Side-chain changes in a nanobody designed against Protein C10

The target was Protein C10 from Ditrysia: MASLQSVTVDQVRLILTEIIEALESPDYAPKLDEAKEAAGNEMLKMMQIVFPMVVQIEMETIKRHGFINSREGIVQFTQLVREMERADTEVARLHSQVRAHYLPPVSISSTVDTSL

The starting nanobody, numbered sequentially along the chain like the target, was: QVQLVESGGALVQPGGSLRLSCAASGFTFSGYLMRWYRQAPGKEREWVAAINPALNVTTYEDSVKGRFTISRDDARNTVYLQMNSLKPEDTAVYYCAALDLSGSSGRYGTRESEHWGQGTQVTVSS

A model of the two together, with the target as the first chain:
């Protein structure tokens, strides 16, 4: 099992930044926008259609930083983000930007508690 | 002061093997994320493989998985890329990159926060 104590805030900030850049890239953003339109801002459809697309980008990105490309790897990364965002406002800001891609606009204050 | 020097690039036939080396000087890479990238003519630089000392994990881009192996030799301060079953589409300049995982810099994803070698040419052609 990898040592999570050795993963730094700076590395997490970089990973989150790369995830956002990939989601917003010219190659991917139109596909994501089409999925959002198909979901129609409905929470269930957003989680069925859009969320898997965001997770795919997250998994590919963490892979480039040496996390295992698997459900266990994304769980490890998410746990690090949740721990670090309590003390680091930039991590919190970046994480909120990622989550905005799959949380519908009608989900208000409770969306902060729905992290991957 | 910090230097990465790639070597081992050559002309090889399809199906062949090649081992690239990346020797680090001016720092000890044991705390760094070491990665290989490649850039084919007219294309963007793409990530190939990573070895993360904090997680003790190696990872690979899908098209090279099973054919390429990244490894490191801490005593020689060197990272390797073993490339087997080479294909013409593997033709590229291969770059070694080192990213400091300590967090002391506060800089990411920029040339100032990541050190790069000058690259080594791999050509796969009959």
């Amino acid at each position: 099992m990898a040592s999570l104590q050795s993963v730094t805030v700076d590395q997490v900030r970089l990973i989150l930044t790369e995830i956002i850049e990939a989601l917003e890239s010219p190659d991917y953003a139109p596909k994501l926008d089409e999925a959002k339109e198909a979901a129609g801002n409905e929470m269930l459809k957003m989680m069925q259609i859009v969320f898997p697309m965001v997770v795919q980008i997250e998994m590919e990105t963490i892979k480039r930083h040496g996390f295992i490309n698997s459900r266990e790897g994304i769980v490890q990364f998410t746990q690090l983000v949740r721990e670090m965002e309590r003390a680091d406002t930039e991590v919190a800001r970046l994480h909120s930007q990622v989550r905005a891609h799959y949380l519908p606009p009608v989900s208000i204050s409770s969306t902060v508690d729905t992290s991957l | 002061q910090v230097q990465l020097v790639e070597s081992g690039g050559a002309l090889v036939q399809p199906g062949g093997s090649l081992r690239l080396s990346c020797a680090a000087s001016g720092f000890t890479f044991s705390g760094y994320l070491m990665r290989w990238y490649r850039q084919a003519p007219g294309k963007e630089r793409e990530w190939v493989a990573a070895i993360n000392p904090a997680l003790n994990v190696t990872t690979y881009e899908d098209s090279v998985k099973g054919r390429f192996t990244i490894s490191r030799d801490d005593a020689r301060n060197t990272v390797y890329l073993q490339m087997n079953s080479l294909k013409p589409e593997d033709t590229a300049v291969y770059y070694c990159a080192a990213l400091d995982l300590s967090g002391s810099s506060g800089r990411y994803g920029t040339r100032e926060s990541e050190h790069w070698g000058q690259g080594t040419q791999v050509t796969v052609s009959s």

All structures and outcomes described here were predicted computationally, and none has been tested at the bench.

The first design carried V57T in the nanobody's CDR2, and it outperformed the start by a wide margin in silico. Valine had rested against the target's loop residue G66. Threonine is about the same size but has a hydroxyl, and it formed a hydrogen bond to the G66 backbone. Satisfying that polar backbone without adding bulk probably explains much of the gain, though new contacts also appeared with the target's S6 and I68. This became the working design.

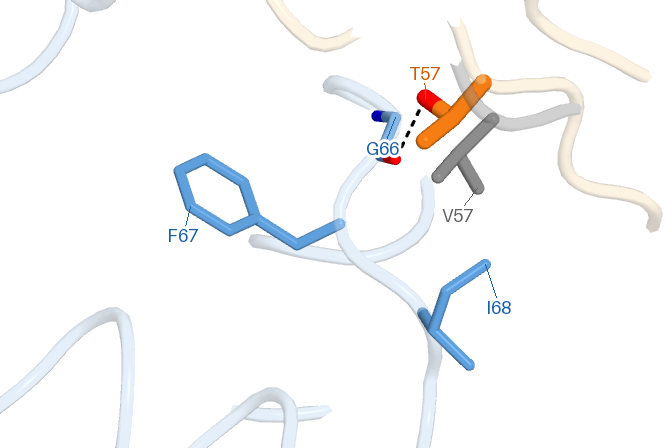
V57T near target residues G66, F67 and I68, with the old side chain in gray, the new one in orange and the target in blue. The close-ups each come from a single predicted structure, whose polar contacts are dashed; the text counts only contacts that most of the models share.

Next came L101Y in CDR3, which was expected to make little difference. Leucine had packed against the target's Q11 and made a backbone hydrogen bond to T8. Tyrosine gave up that bond, spread across the target's D10, Q11, L14 and H65, and hydrogen-bonded to H65. The wider footprint brought no clear advantage, and leucine stayed.

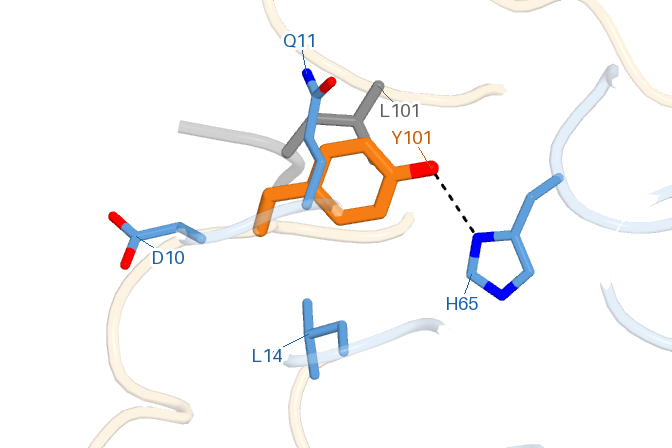
L101Y with target residues D10, Q11, L14 and H65, the old binder overlaid on the new pose.

G109L, also in CDR3, was expected to help. Glycine, with no side chain, had only grazed the target's L14 and T17. Leucine settled against D10 and L14 on that helix, while the binder's L99 eased away from L14. Covering this partly hydrophobic surface with a nonpolar side chain is a plausible source of the benefit. The mutation joined the working design.

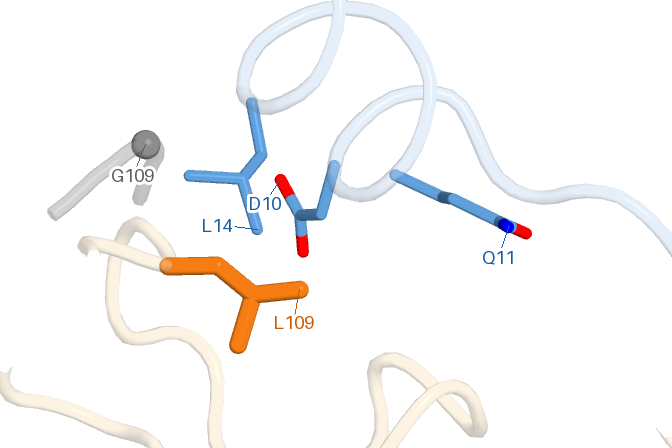
G109L beside target residues D10, Q11 and L14.

The design with L99V in CDR3 underperformed the working design in silico. Leucine here now only brushed the target's L14, whereas valine packed against it. Elsewhere, the target's E18 gained a salt bridge with the binder's R35 but also came close to the binder's similarly charged E114. These mixed changes do not clearly explain the loss, and L99 was kept.

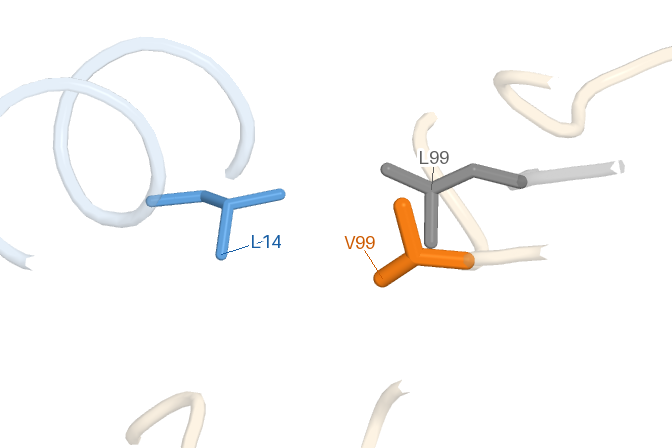
L99V next to target residue L14.

A54L in CDR2 and Y108R in CDR3 came together, and the result was expected to be a stronger binder. Leucine lay against the target's S6 as alanine had, perhaps covering more of it. At binder position 108, a tyrosine that hardly reached the target's R13 became an arginine close to it, a pairing of positive charges that would normally repel. Neither mutation was tried alone, so neither can take the credit. Both entered the working design.

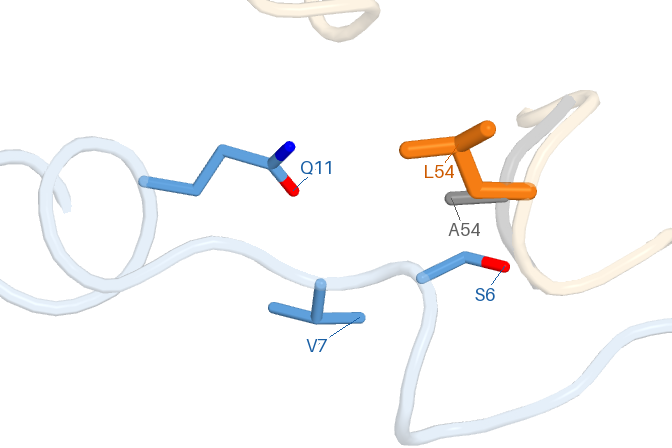
A54L with target residues S6, V7 and Q11.

N52F in CDR2 was expected to hurt badly. Asparagine had hydrogen-bonded to the backbone of the target's H65. The phenylalanine variant could not be placed reliably on the target, so its contacts are unknown. Its ring cannot make that bond and may also be too large for the space. N52 remained.

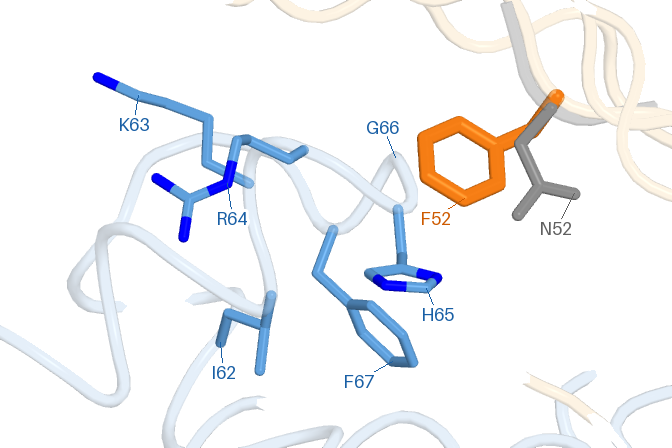
N52F overlaid on the earlier design's pose, with target residues I62 through F67.

With L101E in CDR3, the nanobody was expected to be a much weaker binder. Glutamate still packed against the target's Q11 and even added a hydrogen bond to it, while the binder's L54 lost contact with the target's S6. The contacts alone do not account for so large a drop. One possibility is the cost of partly burying a negative charge where uncharged leucine and tyrosine had both been acceptable. The mutation was dropped.

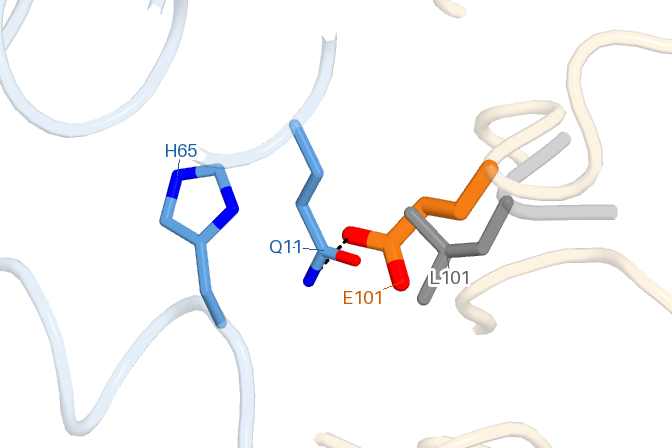
L101E beside target residues Q11 and H65.

The CDR2 pair L54G and T58I underperformed in silico. Glycine traded leucine's packing against the target's S6 for a backbone hydrogen bond to the same residue. Threonine had skimmed the target's I68, and isoleucine found no lasting contact. Lost packing or a floppier loop could be responsible, but the two effects cannot be separated. Neither mutation was kept.

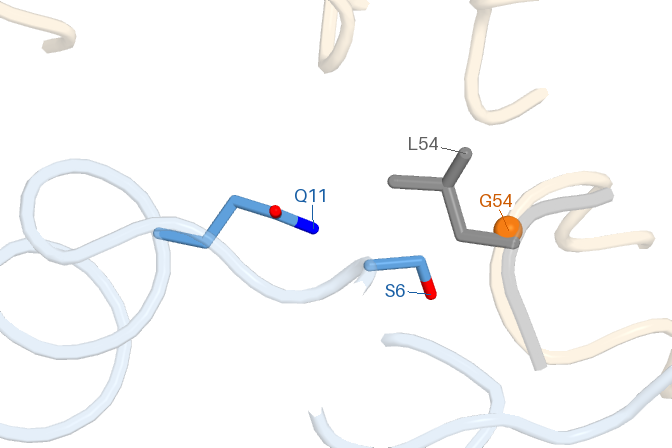
L54G with target residues S6 and Q11.

L101I performed about as well as the working design in silico. Isoleucine leaned on the target's Q11 just as leucine had, suggesting that this contact is not sensitive to where the side chain branches. The working design was unchanged.

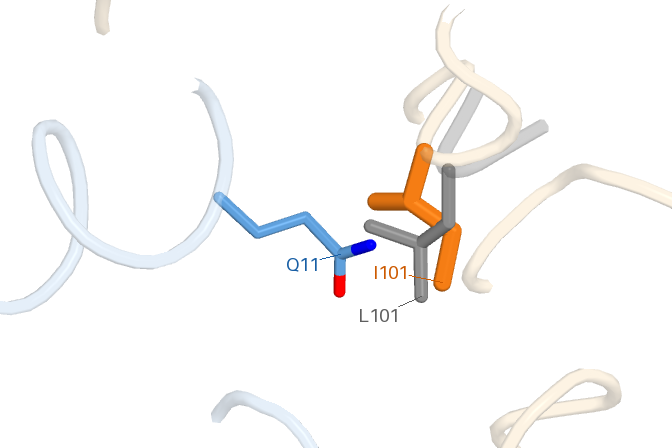
L101I next to target residue Q11.

Combining R35K in CDR1 with L55F in CDR2 was expected to hurt a great deal. Arginine had hydrogen-bonded to the backbone of the target's R64, but the shorter lysine scarcely reached R64 or H65. Phenylalanine kept leucine's contacts with the target's L4 and F67 and extended to S3 and V7. The missing bond, the extra bulk or both may have been at fault, and the pair was set aside.

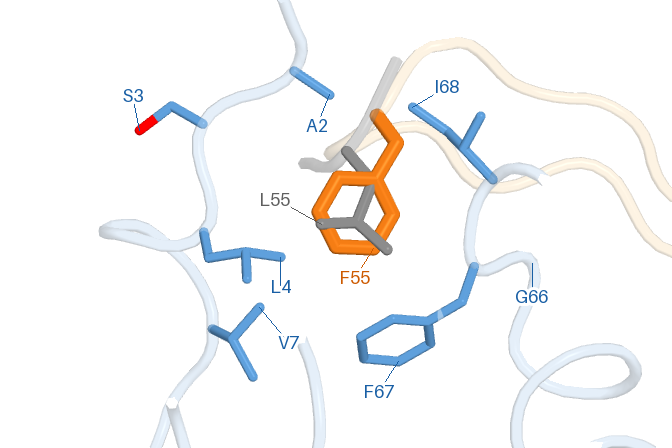
L55F among target residues including S3, L4, V7 and F67.

L33T in CDR1 underperformed sharply in silico. Leucine had sat against the target's H65, whereas threonine left it and made only a glancing contact with the target's Q11. The smaller, more polar side chain probably could not cover the histidine ring. L33 stayed.

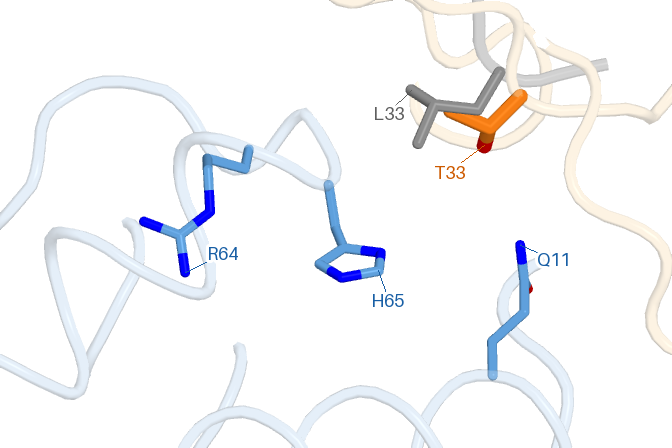
L33T with target residues Q11, R64 and H65.

The L55Y design was expected to be a far weaker binder. Leucine had nestled against the target's hydrophobic L4 and F67, and tyrosine exchanged them for S3. The binder's T57 also lost its hydrogen bond to the target's G66, suggesting that the large, polar-tipped ring fitted poorly and disturbed its neighbors in CDR2. It was not carried forward.

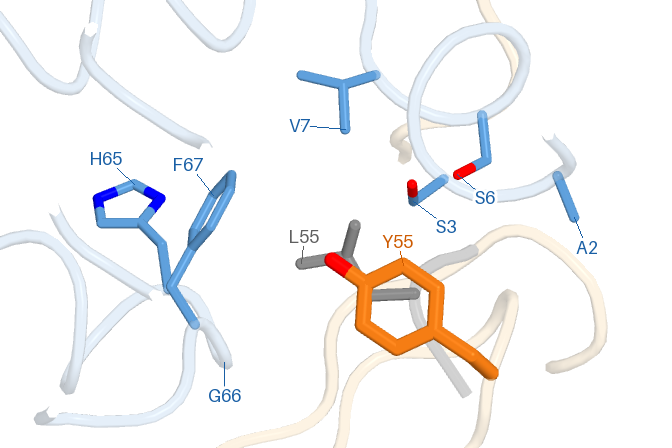
L55Y near target residues including S3, V7, G66 and F67.

Together, L54Y and L55F underperformed by a large margin in silico. Tyrosine kept leucine's contact with the target's S6, and phenylalanine again added the target's S3 and V7 to L4 and F67. Meanwhile, the binder's T57 slipped off the target's I68. Adjacent rings may have crowded the loop. Both designs containing L55F fared poorly, which casts suspicion on it without isolating it. The two leucines were retained.

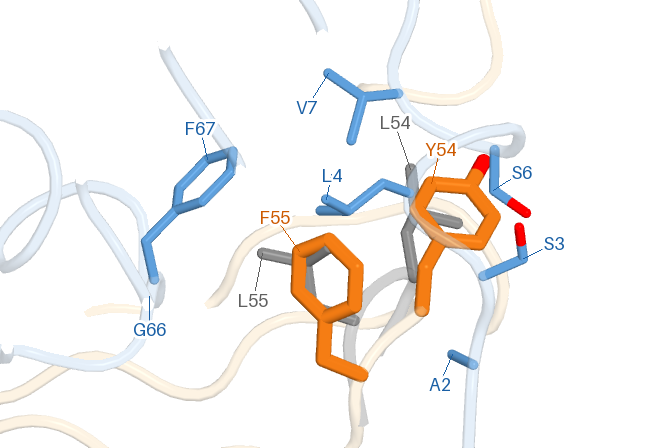
L54Y and L55F with target residues including S3, L4, S6, V7 and F67.

R35Y in CDR1 was expected to hurt severely. Arginine's hydrogen bond to the target's R64 backbone disappeared, and tyrosine made no stable contact in its place. The binder's R111 also switched its salt bridge from the target's E21 to E18. Arginine's long reach and hydrogen-bonding tip seem important here, consistent with the earlier design containing lysine. R35 was kept.

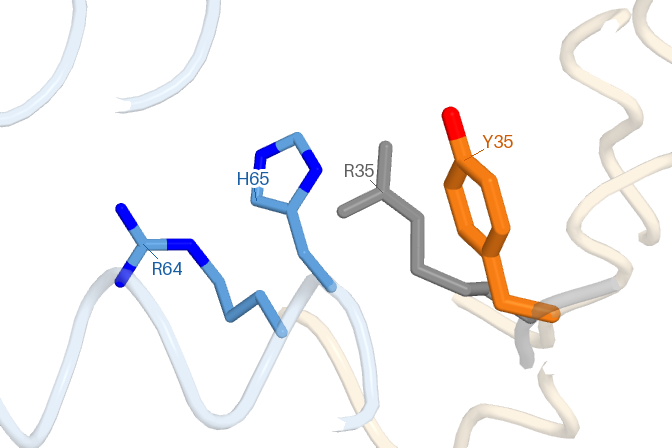
R35Y beside target residues R64 and H65.

L55Q gave a design expected to be a weaker binder. Glutamine stayed against the target's F67 and gained a hydrogen bond to S6, but lost leucine's contact with the target's L4. A polar bond apparently did not make up for hydrophobic packing, although this flexible side chain cost less than tyrosine had. The working design kept L55.

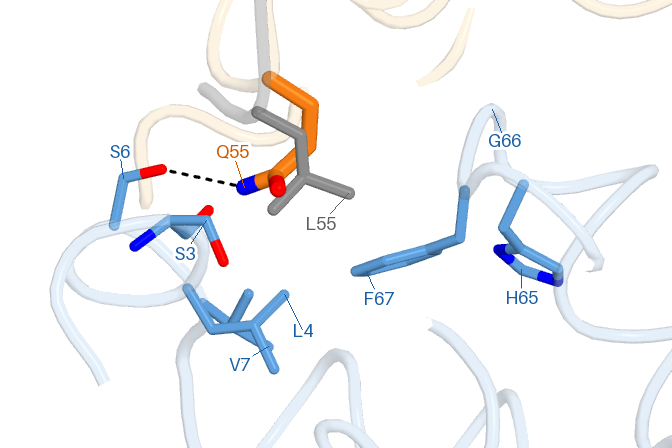
L55Q with target residues including L4, S6 and F67.

In CDR3, L109S underperformed heavily in silico. Leucine had been lying across the target's D10, Q11 and L14, while serine held no consistent contact. Like the original glycine, it was probably too small to cover this face of the helix, and it was not adopted.

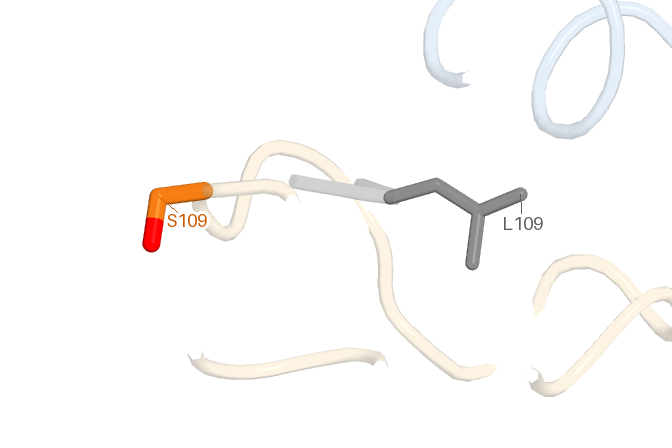
L109S, with the old binder overlaid on the new pose.

R111S in CDR3 was expected neither to help nor to hurt appreciably. Arginine's salt bridge with the target's E21 was lost, and serine only brushed the target's L14. Salt bridges exposed to water often contribute little, which may have been the case here. R111 remained in the working design.

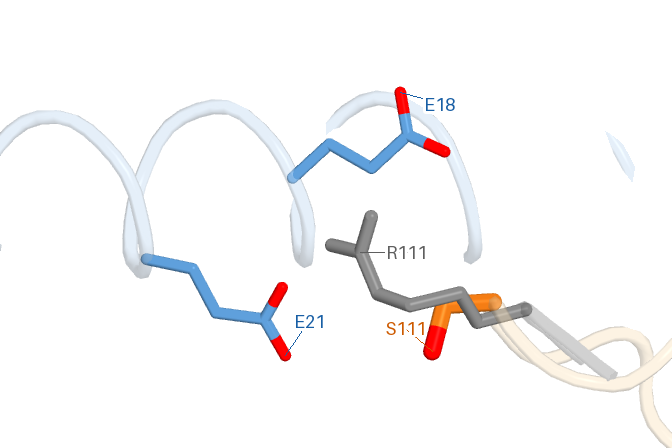
R111S near target residues E18 and E21.

The design with L109K was expected to be a much weaker binder. Lysine retained leucine's contact with the target's L14 but lost those with D10 and Q11, and it formed no salt bridge with the acidic residues nearby. Taken with glycine and serine, this suggests that the site needs hydrophobic bulk, which a long, charged side chain supplies poorly. Leucine stayed.

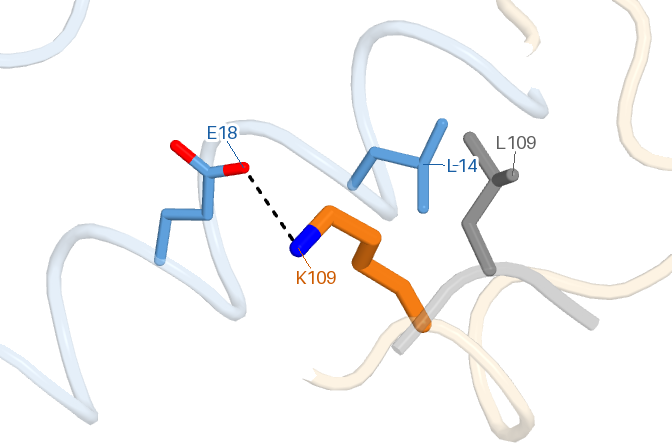
L109K with target residues L14 and E18, the old binder overlaid on the new pose.

The best design overall carried A54L, V57T, Y108R and G109L, and it far outperformed the start in silico: QVQLVESGGALVQPGGSLRLSCAASGFTFSGYLMRWYRQAPGKEREWVAAINPLLNTTTYEDSVKGRFTISRDDARNTVYLQMNSLKPEDTAVYYCAALDLSGSSGRRLTRESEHWGQGTQVTVSS

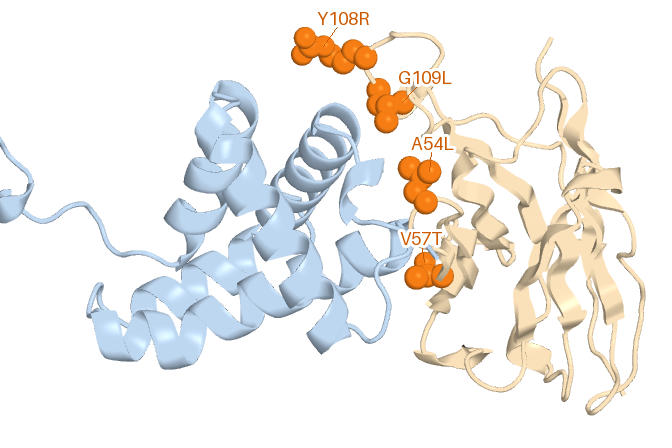
The final complex, with the target in pale blue, the binder in pale orange and the side chains that differ from the start as orange spheres.

The predictions favor a binder that hydrogen-bonds to the target's backbone from K63 to G66. The binder's T59, R35, N52 and T57 did this at the target's K63, R64, H65 and G66, respectively. Threonine was much preferred to valine at position 57, and every design that replaced R35 or N52 fell far behind. The binder's W47 and D62 also met this stretch, but like T59 they were never varied.

Around those bonds, the predictions favor leucine at binder position 33 against the target's H65, at 55 against its L4 and F67, and at 109 across its D10, Q11 and L14. Binder position 101 accepted leucine, isoleucine or tyrosine, the R111 salt bridge appeared dispensable, and L54 and R108 were supported only as a pair. The changes to avoid in the binder are aromatic rings at 35, 52 and 55, polar replacements for the leucines at 33, 55 and 109, and a negative charge at 101.